Designing an antibody Fv against a DnaA C-terminal domain protein

The target was a chromosomal replication initiator DnaA C-terminal domain-containing protein from a marine sediment metagenome: MNRSFSKFVARLDKIRLRQVLEKRALKRHVSLRELYEGPDLAPSIVAARRDVYTWLLGEGKGLREIARLFDRAPSGVSKLTQKNSVRKKARRRRAS

The starting binder was an antibody Fv, with its heavy and light chains each numbered sequentially: VH: EVQLVQSGAEVKKPGESLKISCKGSGYTFTSYLIGWVRQMPGKGLEWMGIINPEYSLIRYSPSFQGQVTISADKSISTAYLQWSSLKASDTAMYYCARQNYTRYINAMDIWGQGTMVTVSS VL: DIQMTQSPSTLSASVGDRVTITCRASQSIDDDVAWYQQRPGKAPKLLIYKTSSLQSGVPSRFSGSGSGTEFTLTISSLQPDDFATYYCQHMDSKRDIGTFGQGTKVEIK

In silico complex, binder last:
């Protein structure tokens, strides 16, 4: 899957979110580029993504809308933002 | 003092299940990843997989995908490696290691002492 | 998948020798290459990360270099404690997958 950071930034500029997302990621010492395309398992990046997705949900963005903004599957967004969800290892199969 | 302490040696028969553990102490467990590494007798190191324990985000080596289960319980700072049905070819030393997963380091900087697993008829 | 191939597989050397171990990647990679030392019966120990950065507490006789497909570990003057097996490792942060080389055993001549 090819991702384009420049297209991501353009999408953010269109909806006036570039600066606010950049500022929120920097609280975790994460750049906007890392927020978009950094390693999926890296602790600081995952934490920054959770913070940003949670804020966007609170601003009224839908799960699928956030996923499209970041070029990700909706499950990748919901996995980081769910609270009180019941998750058991036996019920989840890893996608490959 | 930063440590990873693994559960003790295991002697098992083929077909039995097993879950071995790796407990981290002296650092913030969820700020680092835990990787698992196999070393068969007289052989080299094999990278098995890695877990982000905060969210249980897991990646397996293609060679180990579907062969083992990696998990963690962050409330007790512990990662696990688990087999549902052991084979004699699973006889090996198993290490856990802490991965500092940042662009500046990206290496396994702390290692557990290893858990010897012997699977024999 | 990226593979890391070490050479030589075994190396005989004397105390005081300069030792060079090579790790070749199957394709061009970034600098996320680490080197580990494993003494007999012991867990591996990190020596070098990010190709050339010396881990805290590791003697300065150890150094690393390389780029693209070829990476090296050098021991400038071999000491008795350096008879061990050495492993390179690449950590592919795009795929979150690591790969070890097959190892190089450094033995006393």
């Amino acid at each position: 899957m090819n991702r384009s950071f420049s297209k991501f930034v353009a999408r953010l500029d269109k909806i006036r979110l570039r600066q606010v997302l950049e500022k929120r990621a920097l609280k975790r010492h994460v750049s906007l580029r890392e927020l978009y395309e950094g390693p999926d398992l890296a602790p600081s990046i995952v934490a920054a993504r959770r913070d940003v997705y949670t804020w966007l949900l609170g601003e009224g963005k839908g799960l699928r809308e956030i996923a499209r903004l970041f070029d990700r599957a909706p499950s990748g967004v919901s996995k980081l933002t769910q609270k009180n969800s019941v998750r058991k290892k036996a019920r989840r199969r890893r996608a490959s | 003092e930063v440590q990873l302490v693994q559960s003790g040696a295991e002697v098992k028969k083929p077909g039995e299940s097993l879950k071995i553990s790796c407990k981290g102490s002296g650092y913030t467990f969820t700020s680092y990843l835990i990787g698992w590494v196999r070393q068969m007798p007289g052989k080299g190191l094999e990278w098995m997989g890695i877990i982000n324990p905060e969210y249980s985000l897991i990646r397996y080596s293609p060679s180990f995908q579907g062969q083992v289960t990696i998990s963690a319980d962050k409330s007790i700072s512990t990662a696990y490696l688990q087999w549902s049905s052991l084979k004699a070819s699973d006889t090996a030393m198993y290490y856990c290691a802490r991965q500092n997963y940042t662009r500046y380091i990206n290496a396994m900087d702390i290692w557990g002492q290893g858990t010897m697993v012997t699977v024999s008829s | 998948d990226i593979q890391m191939t070490q050479s030589p597989s075994t190396l005989s050397a004397s105390v005081g020798d300069r030792v060079t171990i090579t790790c070749r990647a199957s394709q061009s990679i970034d600098d996320d290459v680490a080197w580990y030392q494993q003494r007999p019966g012991k867990a591996p120990k990190l020596l070098i990360y990010k190709t050339s950065s010396l881990q805290s507490g590791v003697p300065s006789r150890f150094s690393g270099s390389g780029s693209g497909t070829e990476f090296t570990l050098t021991i400038s003057s071999l000491q008795p404690d350096d008879f061990a097996t050495y492993y390179c490792q690449h950590m592919d942060s795009k795929r979150d997958i690591g790969t070890f080389g097959q190892g190089t055993k450094v033995e006393i001549k």

The site comprised a target loop from Pro39 to Ala42, the helix after it bearing Pro43, Val46 and Arg50, and a second helical stretch with Lys79 and Leu80. The antibody met it mainly through the heavy chain's binding loops, or CDRs. All structures and binding outcomes here were computed, not measured.

1. With valine in place of heavy-chain Thr30, predicted binding was unchanged relative to the starting design. Both side chains only grazed target Pro43, so this CDR-H1 hydroxyl seemed to matter little. The mutation was not kept.

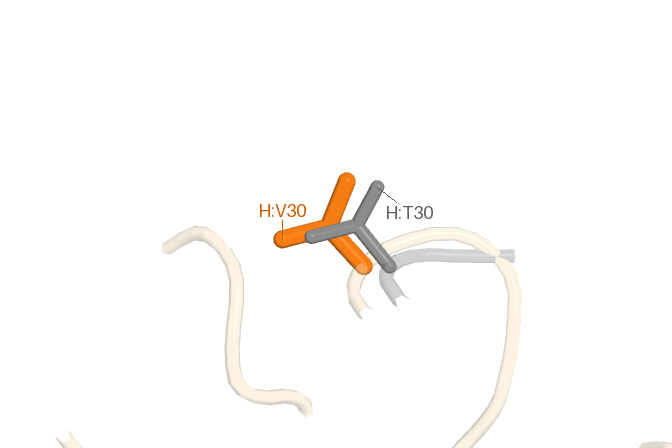
Valine (orange) in place of heavy-chain Thr30 (gray), with no target residue (blue in other close-ups) near enough to draw. These views use one predicted model apiece and draw its polar contacts as dashes; the discussion ignores those that don't recur across predictions.

2. With asparagine in place of light-chain Asp32, modelled binding stayed put. The mutation removed a negative charge from CDR-L1, but neither residue made a lasting contact with the target. Aspartate was retained.

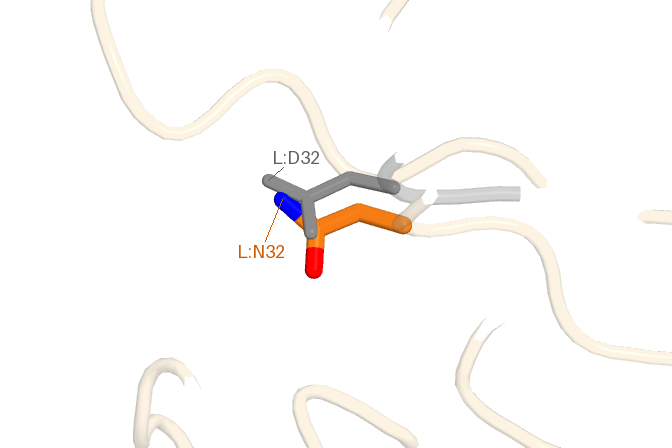
Asparagine in place of light-chain Asp32, with no target residue near enough to draw.

3. Binding with valine in place of light-chain Thr51 was predicted to be on par with that of the starting design. Neither side chain engaged the target consistently from this CDR-L2 position, so the added nonpolar surface probably had nothing to cover. Threonine stayed.

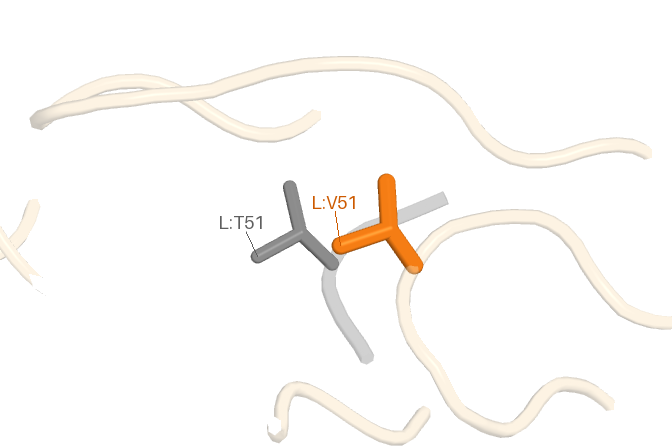
Valine in place of light-chain Thr51, with no target residue near enough to draw.

4. Phenylalanine in place of heavy-chain Tyr101 weakened predicted binding relative to the starting design. This CDR-H3 tyrosine lay against target Pro39, Leu41 and Ala42, whereas phenylalanine kept only Pro39 and Ala42. The two differ by a hydroxyl, which may have supplied the reach to Leu41.

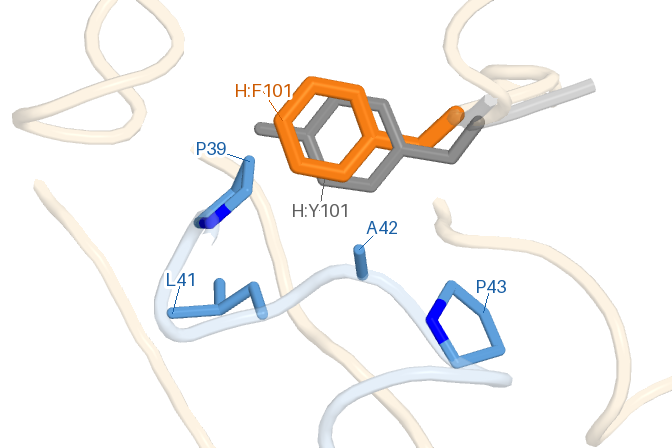
Phenylalanine in place of heavy-chain Tyr101, with target Pro39, Leu41, Ala42 and Pro43.

5. With arginine in place of light-chain Ser93, computed binding went up. Both residues rested on target Pro39 from CDR-L3, so no new partner explained the gain, although arginine's long carbon stem may have covered the proline ring more fully. This became the best design so far.

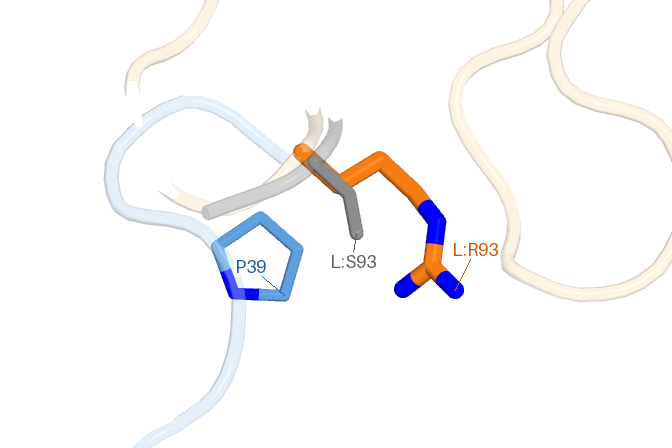
Arginine in place of light-chain Ser93, with target Pro39.

6. Binding with asparagine in place of light-chain Asp96 was predicted to be worse than that of the best design so far. This CDR-L3 aspartate touched target Leu41 and sat near the similarly charged target Asp40. Asparagine kept the Leu41 contact and removed the apparent repulsion, so the contacts left the loss unexplained.

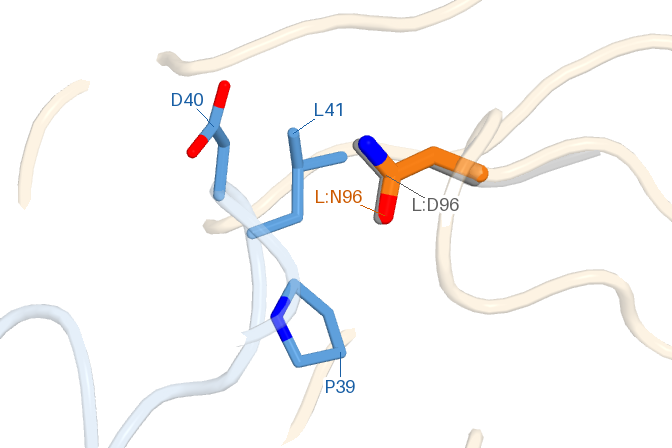
Asparagine in place of light-chain Asp96, the earlier binder overlaid on the new pose, with target Pro39, Asp40 and Leu41.

7. Aspartate in place of heavy-chain Tyr101 weakened modelled binding relative to the best design so far. Tyrosine had covered target Leu41 and Ala42, while aspartate met Ala42 and Pro43. A short, charged side chain probably suited this nonpolar patch poorly. New hydrogen bonds from light-chain Asp96 to the backbone of target Asp40 and Leu41 did not make up the difference.

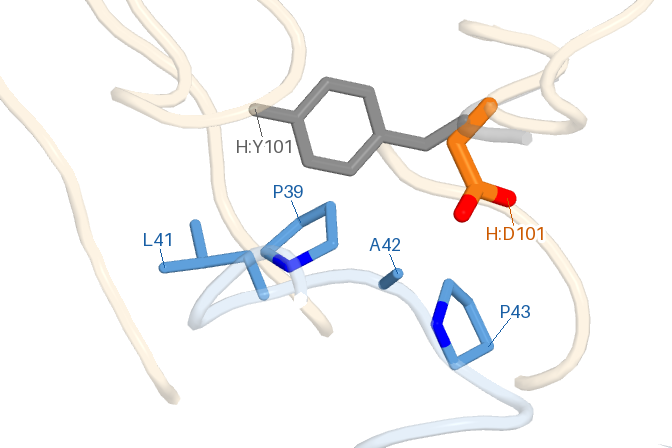
Aspartate in place of heavy-chain Tyr101, with target Pro39, Leu41, Ala42 and Pro43.

8. With serine in place of heavy-chain Tyr55, predicted binding went down sharply. The CDR-H2 tyrosine had spanned target Val46, Arg50 and Leu80, but serine, apparently too small to bridge the two helices, held no stable contact. Nearby, heavy-chain Leu57 traded target Val46 for Asp40, a less natural partner for a hydrocarbon side chain.

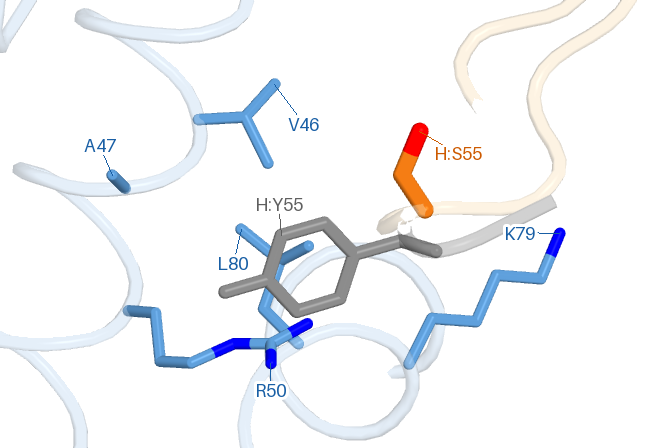
Serine in place of heavy-chain Tyr55, with target Val46, Ala47, Arg50, Lys79 and Leu80.

9. Computed binding with methionine in place of heavy-chain Asn52 was worse than that of the best design so far. This CDR-H2 asparagine had formed a hydrogen bond to the backbone of target Leu41. Methionine instead leaned on Leu41, Pro43 and Val46, suggesting that a well-placed polar bond was worth more here than broader nonpolar contact.

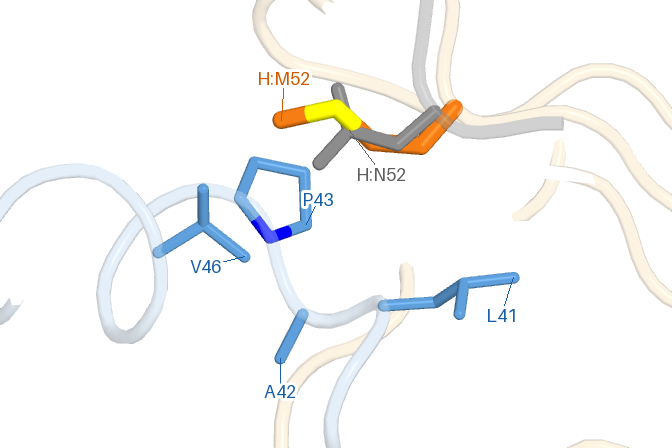
Methionine in place of heavy-chain Asn52, with target Leu41, Ala42, Pro43 and Val46.

10. With tryptophan in place of light-chain Arg93, predicted binding went up. Arginine had reached only target Pro39, whereas tryptophan also covered Ala42 and Ile45, a nonpolar surface that plausibly suited its broad ring system. Two hydrogen bonds also appeared: a backbone bond between heavy-chain Ser56 and target Lys79, and one from light-chain Asp96 to the backbone of target Asp40. This became the best design so far.

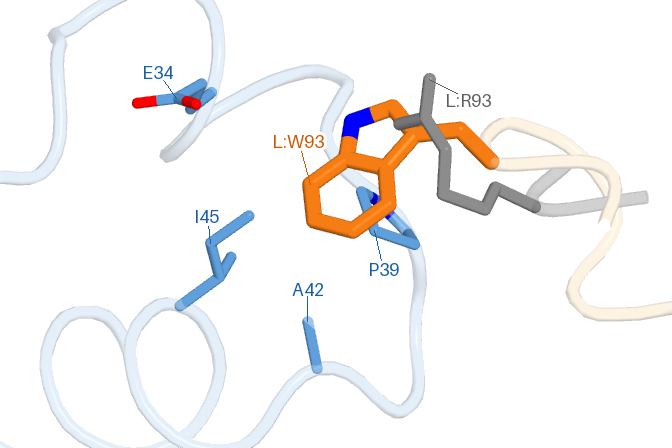
Tryptophan in place of light-chain Arg93, with target Glu34, Pro39, Ala42 and Ile45.

11. Leucine in place of heavy-chain Tyr55 left modelled binding essentially unchanged relative to the best design so far. Leucine still lay against target Arg50 and Leu80, but gave up Val46 and tyrosine's hydrogen bond to Arg50. Heavy-chain Ser56 also lost its bond to target Lys79, and light-chain Trp93 lost target Ala42. Leucine's nonpolar bulk and a new salt bridge between heavy-chain Glu54 and target Arg50 may have compensated. Tyrosine was retained.

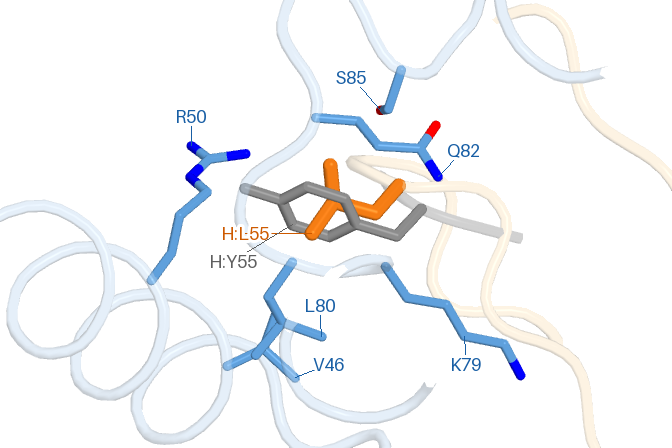
Leucine in place of heavy-chain Tyr55, with target residues including Val46, Arg50, Lys79 and Leu80.

12. Binding with valine in place of heavy-chain Tyr101 was predicted to be worse than that of the best design so far. Of target Pro39, Leu41 and Ala42, valine reached only Ala42. Target Leu41 gained a contact with heavy-chain Ile50 and a backbone hydrogen bond with light-chain Asp96, but these apparently could not replace tyrosine's coverage of the loop.

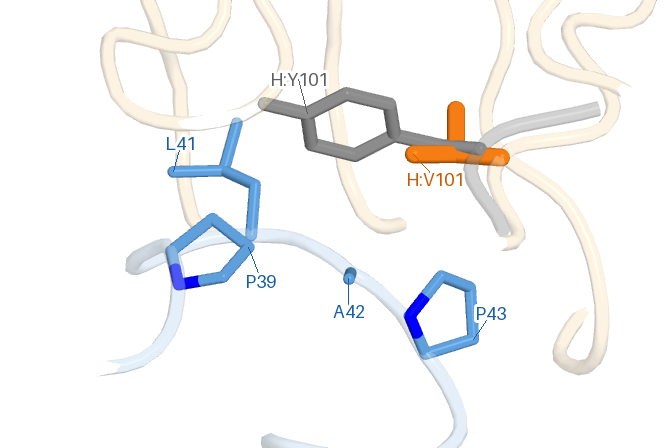
Valine in place of heavy-chain Tyr101, with target Pro39, Leu41, Ala42 and Pro43.

13. With arginine in place of heavy-chain Ser31, computed binding was unchanged relative to the best design so far. Either residue merely brushed target Pro43 from CDR-H1. A salt bridge appeared between light-chain Lys94 and target Glu37 without evident benefit, and serine stayed.

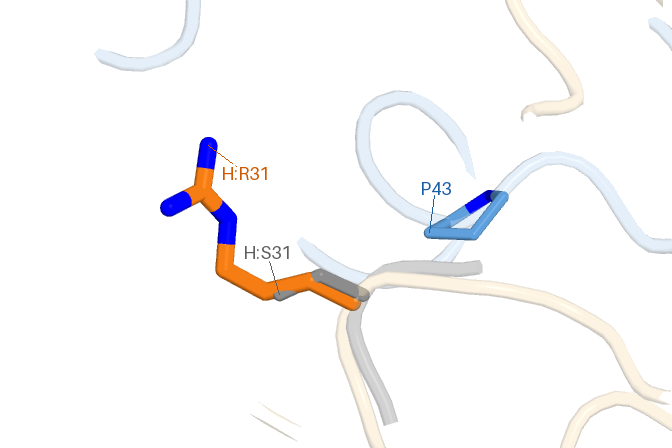
Arginine in place of heavy-chain Ser31, with target Pro43.

14. With isoleucine in place of heavy-chain Leu57, predicted binding fell steeply. This CDR-H2 leucine had nestled against target Leu41, Val46 and Lys79, while isoleucine kept only Leu41. The two are isomers, so shape was the likely cause: isoleucine branches nearer the backbone and fills space differently.

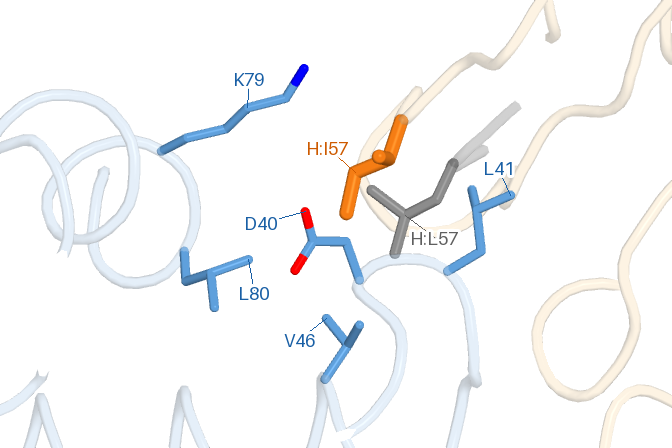
Isoleucine in place of heavy-chain Leu57, with target Asp40, Leu41, Val46, Lys79 and Leu80.

15. Modelled binding with phenylalanine in place of heavy-chain Leu33 was far worse than that of the best design so far. This CDR-H1 leucine had sat against target Leu41 and Pro43. The larger ring may not have fitted, but the mutant could not be placed reliably on the target, so its contacts remained unknown.

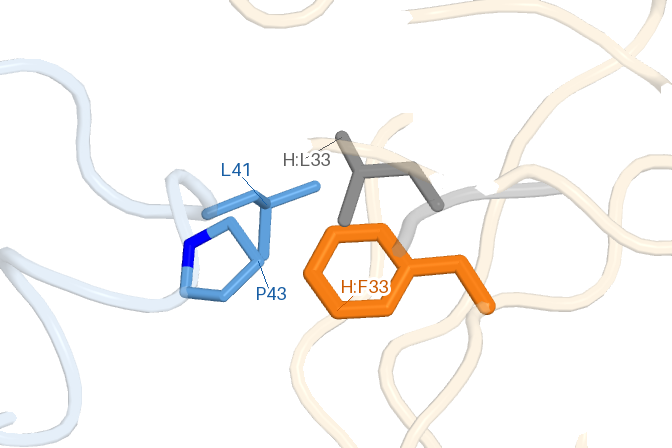
Phenylalanine in place of heavy-chain Leu33, with target Leu41 and Pro43.

16. Asparagine in place of heavy-chain Tyr55 greatly weakened predicted binding relative to the best design so far. Tyrosine's contacts with target Val46, Arg50 and Leu80, including its hydrogen bond, gave way to glancing touches on Asp40 and Val46. Heavy-chain Ser56 and Leu57 both lost target Lys79, and Leu57 lost Val46 too. As with serine, a small polar residue seemed to unsettle its neighbors.

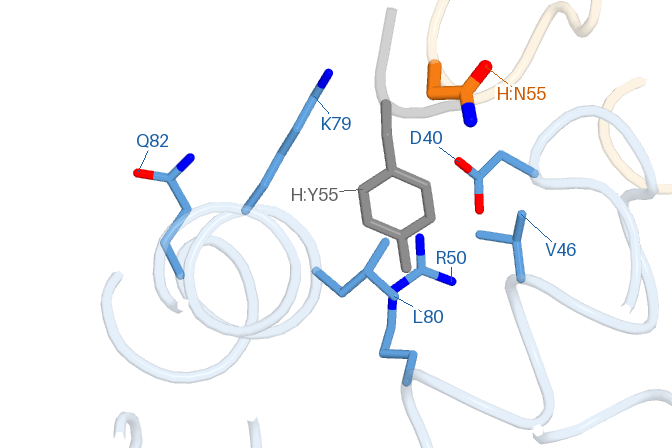
Asparagine in place of heavy-chain Tyr55, with target residues including Asp40, Val46, Arg50 and Leu80.

Design 10 was the best overall, with a confidently modelled interface and better predicted binding than the start. Its only difference from the start was tryptophan in place of light-chain Ser93: VH: EVQLVQSGAEVKKPGESLKISCKGSGYTFTSYLIGWVRQMPGKGLEWMGIINPEYSLIRYSPSFQGQVTISADKSISTAYLQWSSLKASDTAMYYCARQNYTRYINAMDIWGQGTMVTVSS VL: DIQMTQSPSTLSASVGDRVTITCRASQSIDDDVAWYQQRPGKAPKLLIYKTSSLQSGVPSRFSGSGSGTEFTLTISSLQPDDFATYYCQHMDWKRDIGTFGQGTKVEIK

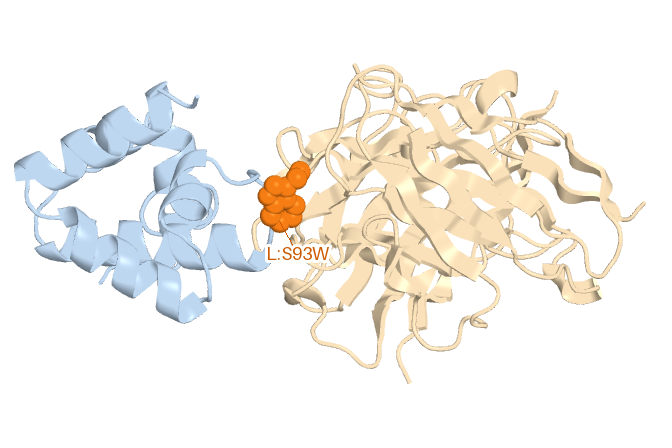
The final complex, with the target pale blue, the binder pale orange and light-chain Trp93 as orange spheres.

The predictions favored a binder that covered the target's nonpolar surface from Pro39 to Val46 while forming hydrogen bonds to the loop backbone. In the light chain, this meant tryptophan at 93, ahead of arginine and then serine, and aspartate over asparagine at 96 despite the nearby negative charge. In the heavy chain, it meant tyrosine at 101, a hydrogen-bonding asparagine at 52, leucines at 33 and 57, and a bulky, largely nonpolar residue at 55, either tyrosine or leucine. Heavy-chain Arg59 formed a salt bridge with target Asp40 but was never varied.

The predictions disfavored small polar residues at heavy-chain 55, shorter side chains at 101, methionine at 52, and even the seemingly mild choices of isoleucine at 57 and phenylalanine at 33. Mutations with little or no target contact, at heavy-chain 30 and 31 and light-chain 32 and 51, offered no predicted gain.